Biochemist: How does the starting design, a 78-residue minibinder, sit on its target, an AbrB/MazE/SpoVT family DNA-binding domain-containing protein from the TACK group?

The target is MREIPVRKVEKTIRIPKDINEKIKALGLKKEIKYMRKELIDCPLYKREVSPIYCLVCPYFLRRIKGVIHCKYDG

The starting design is GPELEEERAIFLEQYELFRRFIASGRASREQREEMEIIARMIEEGRIEEIYSNPRFRPIFIKYSFIVDRFFEEEEENQ

Co-folded model of the target and the binder:
Amino acid sequence: MREIPVRKVEKTIRIPKDINEKIKALGLKKEIKYMRKELIDCPLYKREVSPIYCLVCPYFLRRIKGVIHCKYDG
Amino acid sequence: GPELEEERAIFLEQYELFRRFIASGRASREQREEMEIIARMIEEGRIEEIYSNPRFRPIFIKYSFIVDRFFEEEEENQ
């Protein structure tokens, strides 16, 4: 299991339309608003992404104290 | 194996945070009832069902974010 620190940034991070649609379907739109100014180094995508991607990722376990717990092992 | 034990420990910690949040009186009745569904599943060892079942996964994610953020803010104000 990986522990991925979340970084706060100044700029609002764009979220792809398909991810936003999944978030809306889950009823989480209000809850994730603060995450729009955050980034993580994602081992699956191999780049910086919004932690919002984790909410619709099957490898996501939990976020606590600025750390994402991820079960991706590649 | 060791990764399953790590996953179980994460869910048990989340269970304790749910209990503390409910006890704080901040949860509405609807929020308490939904969190208690997930808390009961954790007590029963139904961890896989929580993160794989589309009925329960969104509930767990939503309240984990609400509860975890509440306690993070509480630590910052101490």
């Amino acid at each position: 299991m990986r522990e991925i620190p979340v970084r706060k940034v100044e700029k609002t991070i764009r979220i792809p339309k398909d991810i936003n649609e999944k978030i809306k379907a889950l009823g989480l739109k209000k809850e994730i608003k603060y995450m729009r100014k955050e980034l993580i180094d994602c081992p699956l995508y191999k780049r910086e992404v919004s932690p919002i991607y984790c909410l619709v990722c099957p490898y996501f376990l939990r976020r606590i104290k600025g750390v994402i717990h991820c079960k991706y092992d590649g | 194996g060791p990764e399953l034990e790590e996953e179980r420990a994460i869910f048990l910690e989340q269970y304790e945070l749910f209990r503390r949040f409910i006890a704080s009186g901040r949860a509405s009745r609807e929020q308490r009832e939904e969190m208690e569904i997930i808390a009961r599943m954790i007590e029963e060892g139904r961890i896989e069902e929580i993160y794989s079942n589309p009925r329960f996964r969104p509930i767990f994610i939503k309240y984990s974010f609400i509860v975890d953020r509440f306690f993070e803010e509480e630590e910052e104000n101490q």

Structural biologist: The binder's first helix lies against target Met1, Leu61 and Arg62, while its fourth covers a largely hydrophobic patch including target Tyr34, Met35, Leu55 and Phe60. These structures and every shift in binding are computed, not measured.

Biochemist: The first trial changes binder Phe65 to Glu and Glu75 to Asp. Phe65 sits in that patch, and Glu75 pairs with target Lys65. Does the variant gain or lose affinity?

Structural biologist: It loses predicted affinity. Glu65 hydrogen-bonds to target Tyr34, and Asp75 hardly reaches Lys65. Lost hydrophobic packing is a likely cause, though either change could contribute. The start remains the parent, our best design so far.

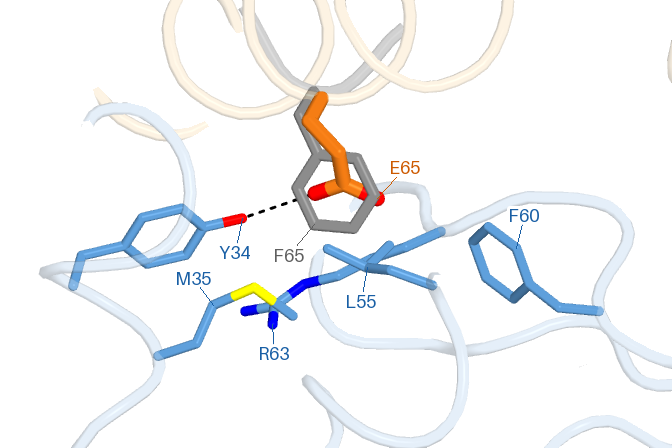
Binder Phe65 to Glu, with the old side chain gray, the new one orange, and target residues including Tyr34 and Leu55 blue. Each close-up shows one of several predicted models, with close polar atoms joined by dashes; the text follows the consensus of the predictions, so the two can differ.

Biochemist: Binder Phe60 only grazes target Leu61. What is the net effect of Phe60 to Trp?

Structural biologist: A net gain in modelled binding, so Trp60 is kept. It hydrogen-bonds to the backbone of target Leu61, probably helping because indole offers a donor that phenylalanine lacks.

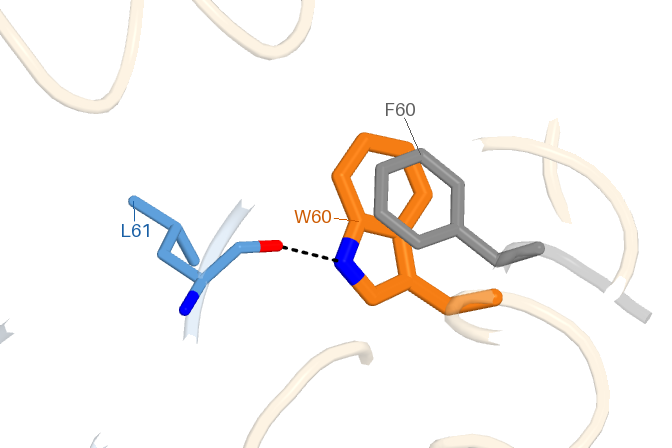
Binder Phe60 to Trp beside target Leu61.

Biochemist: Binder Arg57 hydrogen-bonds to the backbone of target Cys57 and Phe60 and rests on Pro58. Where does Arg57 to Gly land relative to the parent?

Structural biologist: Far below it in the predictions. Glycine makes no lasting target contact, so the lost bonds probably matter, and it may also loosen the helix.

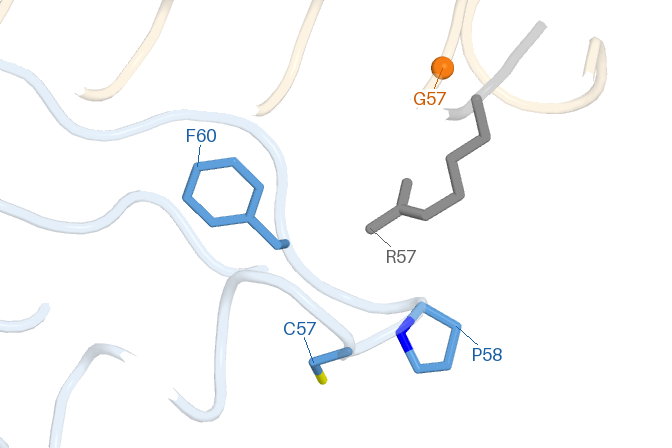
Binder Arg57 to Gly with target Cys57, Pro58 and Phe60.

Biochemist: Binder Ile61 lies against target Phe60. Would Ile61 to Val mature affinity?

Structural biologist: Yes, predicted affinity rises, and Val61 joins the parent. It touches target Leu55 as well as Phe60, suggesting that the smaller branched side chain settles better into the patch.

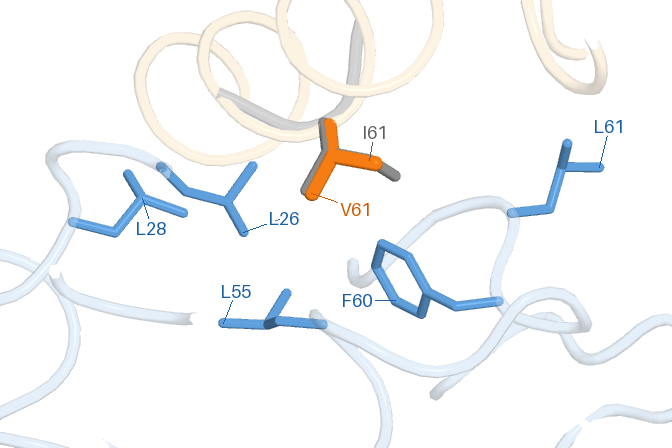
Binder Ile61 to Val near target Leu55 and Phe60.

Biochemist: Binder Glu6 just brushes target Met1. What does Glu6 to Val do to binding?

Structural biologist: Computed binding holds about steady, so Glu6 stays. Valine packs against Met1, but binder Ile10 loses its contact there, perhaps an even trade.

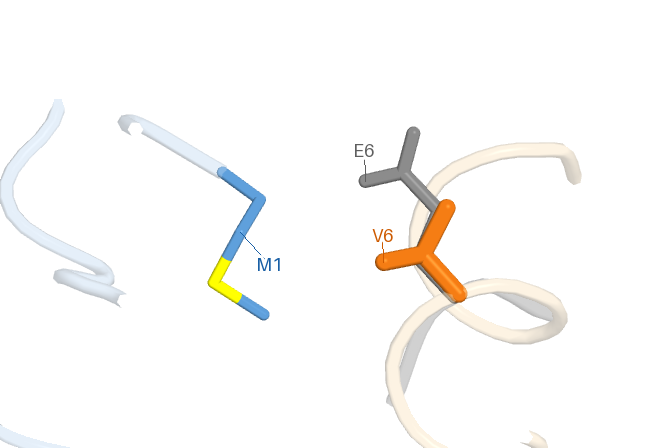
Binder Glu6 to Val beside target Met1.

Biochemist: Back to binder Arg57, with its bonds to the target backbone. Does Arg57 to Lys gain or lose affinity?

Structural biologist: It is predicted to lose a great deal. Lysine only skims target Cys57 and Pro58. Positive charge alone seems insufficient, with the site needing arginine's reach and multiple hydrogen-bond donors.

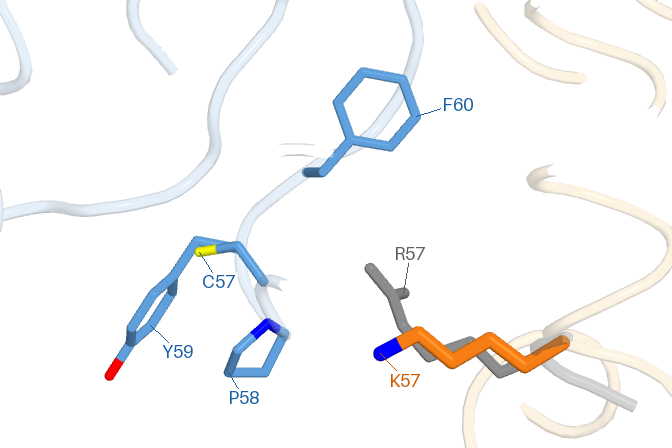
Binder Arg57 to Lys with target Cys57, Pro58 and Phe60.

Biochemist: Binder Glu3 scarcely meets target Met1. What is the net effect of Glu3 to Thr?

Structural biologist: A net loss in predicted binding. Thr3 has no stable target contact, and elsewhere binder Phe65 loses its packing against target Tyr34. The local contacts don't explain the loss.

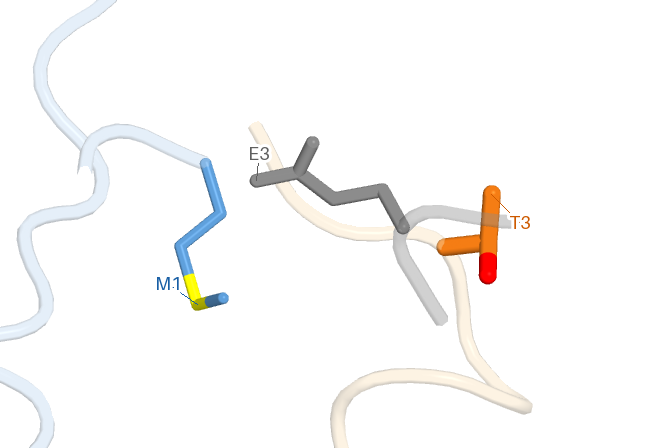
Binder Glu3 to Thr near target Met1.

Biochemist: Binder Tyr51 touches target Leu61 and hydrogen-bonds to Lys71, while binder Lys62 leans on target Leu28. Where does Tyr51 to His with Lys62 to His land?

Structural biologist: Far below the parent, as modelled. His51 hardly reaches either partner, whereas His62 contacts target Leu28 and Glu31. That points toward the loss of tyrosine, though the trial doesn't isolate it.

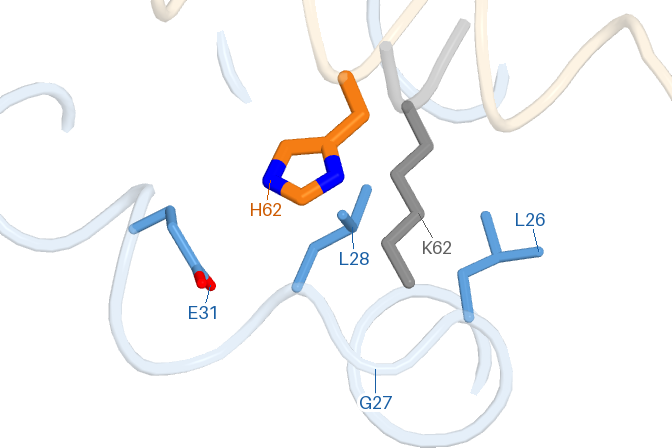
Binder Lys62 to His near target Leu28 and Glu31.

Biochemist: Binder Glu13 forms a salt bridge with target Arg62, and binder Phe65 occupies the hydrophobic patch. Would Glu13 to Met with Phe65 to Tyr mature affinity?

Structural biologist: No, the pair sharply erodes predicted affinity. Met13 touches Arg62 without the salt bridge, and Tyr65 stays in the patch, hydrogen-bonding to target Tyr34. The lost charge, the added hydroxyl or both could be responsible.

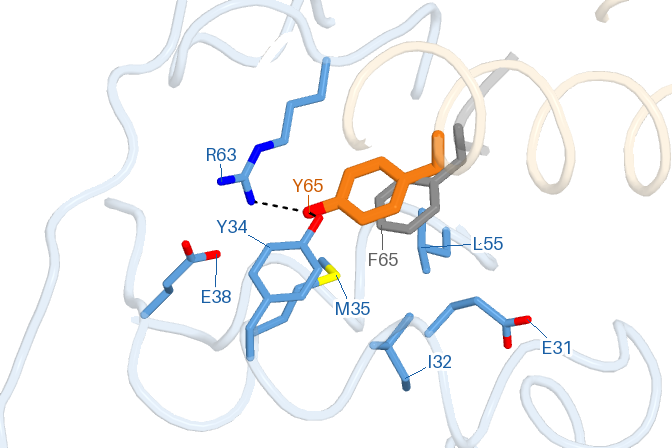
Binder Phe65 to Tyr among target Tyr34, Met35, Leu55 and Arg63.

Biochemist: Binder Ser64 makes only glancing contact with target Leu61. What does Ser64 to Asn do?

Structural biologist: It strengthens predicted binding and is carried forward. Asn64 packs against target Phe60 and Arg62 and hydrogen-bonds to the Arg63 backbone. The pose shifts, bringing binder Glu13 and Leu17 onto target Ile64. The longer amide seems to bridge a gap that serine cannot.

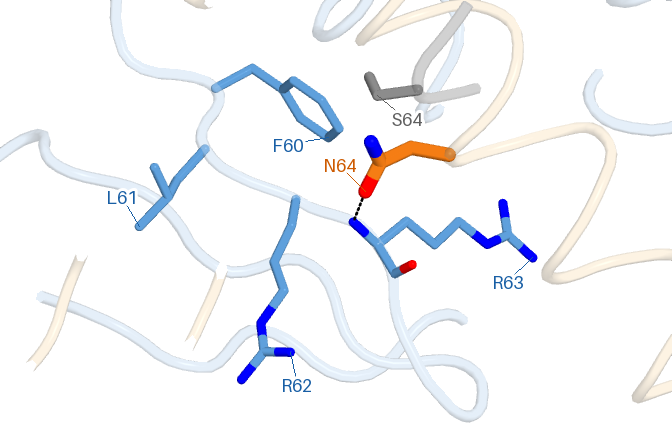
Binder Ser64 to Asn along target Phe60 through Arg63.

Biochemist: Binder Gln14 hydrogen-bonds to target Arg62, and binder Trp60 to the target Leu61 backbone. Does Gln14 to Glu with Trp60 to Tyr gain or lose affinity?

Structural biologist: It loses heavily in the predictions. Tyr60 keeps the backbone bond, but Glu14 scarcely contacts Arg62, and binder Glu13 loses its salt bridge there. Adjacent acids may disturb that arrangement, although the smaller ring at position 60 could also cost something.

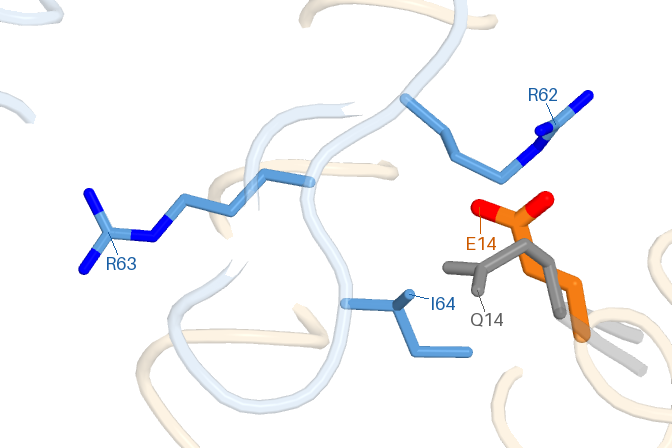
Binder Gln14 to Glu with target Arg62, Arg63 and Ile64.

Biochemist: Binder Phe65 now nestles against target Met35, Leu55, Phe60 and Arg63, with a backbone hydrogen bond to Tyr34. What is the net effect of Phe65 to Tyr alone?

Structural biologist: A large net loss in computed binding. Tyrosine keeps those contacts and adds a hydrogen bond to the target Pro51 backbone, so contacts alone don't explain it. Burying a hydroxyl here may cost more than the bond repays.

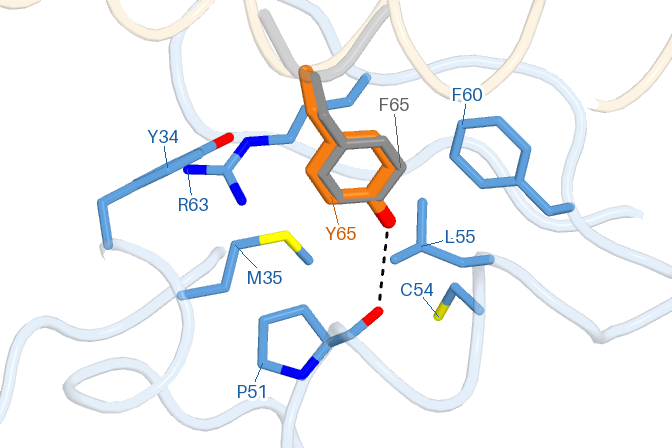
Binder Phe65 to Tyr near target Met35, Pro51, Leu55 and Phe60.

Biochemist: From those same contacts, where does binder Phe65 to Ile land?

Structural biologist: About on par in predicted binding, so the parent keeps Phe65. Isoleucine touches target Glu31, Tyr34 and Leu55 and retains the backbone bond. Nonpolar character appears to matter more than an aromatic ring.

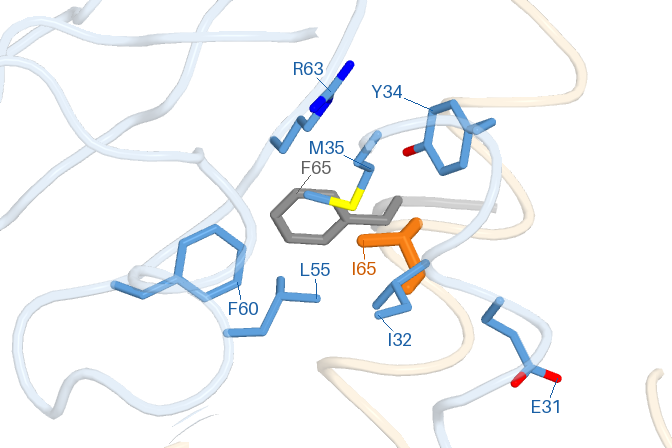
Binder Phe65 to Ile near target Glu31, Tyr34 and Leu55.

Biochemist: Binder Gln14 bonds to target Arg62, and binder Leu17 rests on target Ile64. Would Gln14 to Met with Leu17 to Arg mature affinity?

Structural biologist: Yes, modelled affinity improves, and both are kept. Met14 lies across Arg62 and Ile64, while Arg17 maintains the Ile64 contact. Broader nonpolar packing may outweigh the lost hydrogen bond, but neither change can take sole credit.

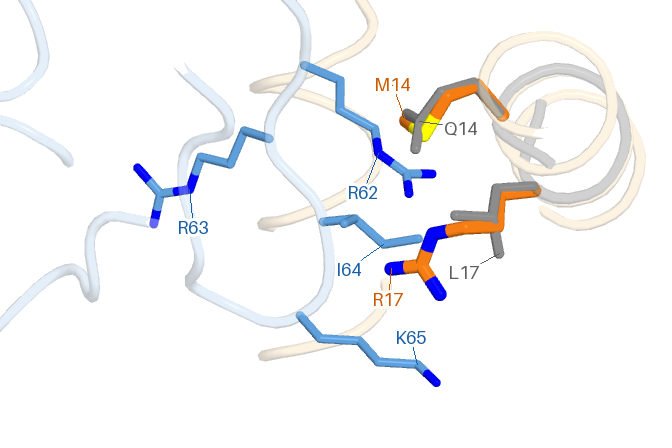
Binder Gln14 to Met and Leu17 to Arg near target Arg62 and Ile64.

Biochemist: With binder Met14 covering target Arg62 and Ile64, what does Met14 to Glu do?

Structural biologist: It greatly weakens predicted binding. Glu14 only grazes both, and the salt bridges from binder Glu7 to target Lys71 and binder Glu13 to target Arg62 disappear. Despite the nearby arginine, this position seems to prefer an uncharged side chain.

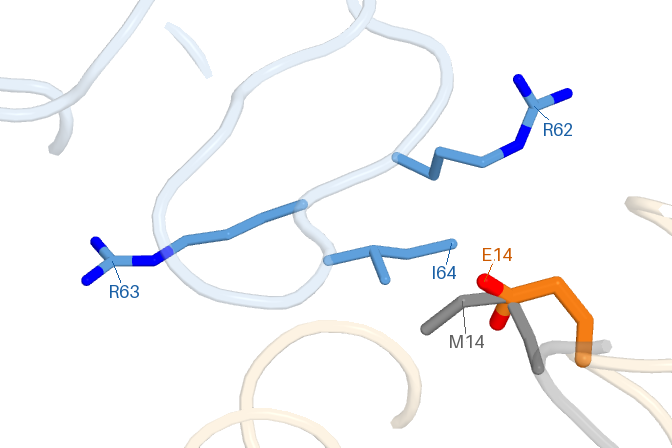
Binder Met14 to Glu with target Arg62, Arg63 and Ile64.

Biochemist: Binder Phe71 has no persistent target contact. Does Phe71 to Val gain or lose affinity?

Structural biologist: It suffers a large loss in predicted affinity. Valine makes no steady contact either, so the interface offers no explanation. Phenylalanine may support the binder's own fold, and valine is less suited to a helix.

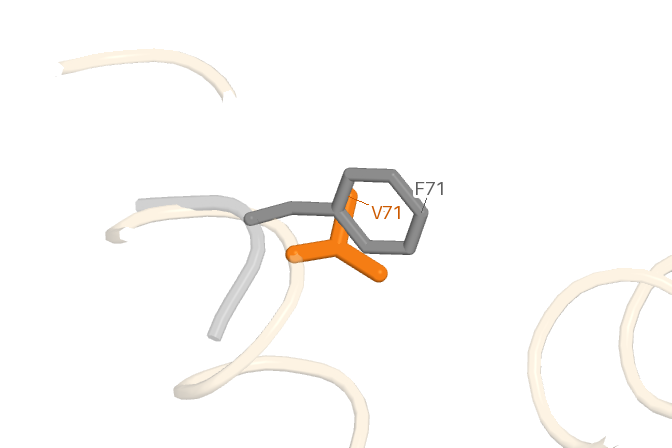
Binder Phe71 to Val, with no target residue close enough to show.

Biochemist: Which design comes out best overall?

Structural biologist: The one carrying Gln14 to Met, Leu17 to Arg, Phe60 to Trp, Ile61 to Val and Ser64 to Asn. It is predicted to bind far better than the start, with a confidently modelled interface.

Its sequence is GPELEEERAIFLEMYERFRRFIASGRASREQREEMEIIARMIEEGRIEEIYSNPRFRPIWVKYNFIVDRFFEEEEENQ

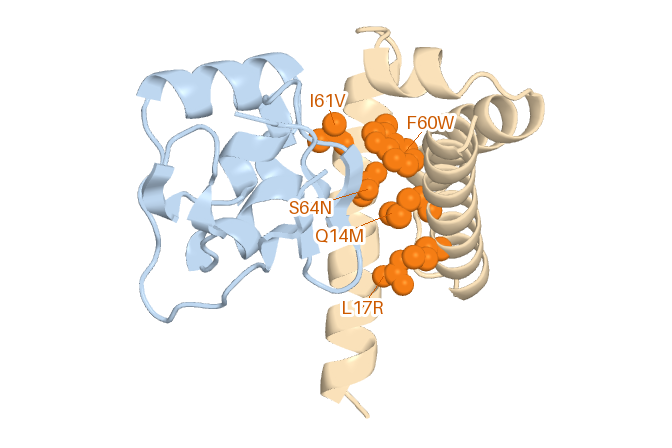
The final complex, with the target pale blue, the binder pale orange and side chains that differ from the start as orange spheres.

Biochemist: So what does this target want from a binder?

Structural biologist: The predictions favor hydrogen bonds to the target backbone between Cys57 and Arg63, supplied by binder Arg57, Trp60 and Asn64. They favor nonpolar side chains on the patch around target Leu55: compact valine at binder position 61, and phenylalanine or isoleucine at 65. On the first helix, binder Met14 and Arg17 together cover target Ile64, while binder Glu7 and Glu13 pair with target Lys71 and Arg62.

In the binder, the predictions argue against glycine or even lysine at 57, glutamate at 14, and tyrosine or probably glutamate at 65. They also favor keeping Glu3, Phe71 and, less certainly, Tyr51: even a residue with little target contact may not be free to change.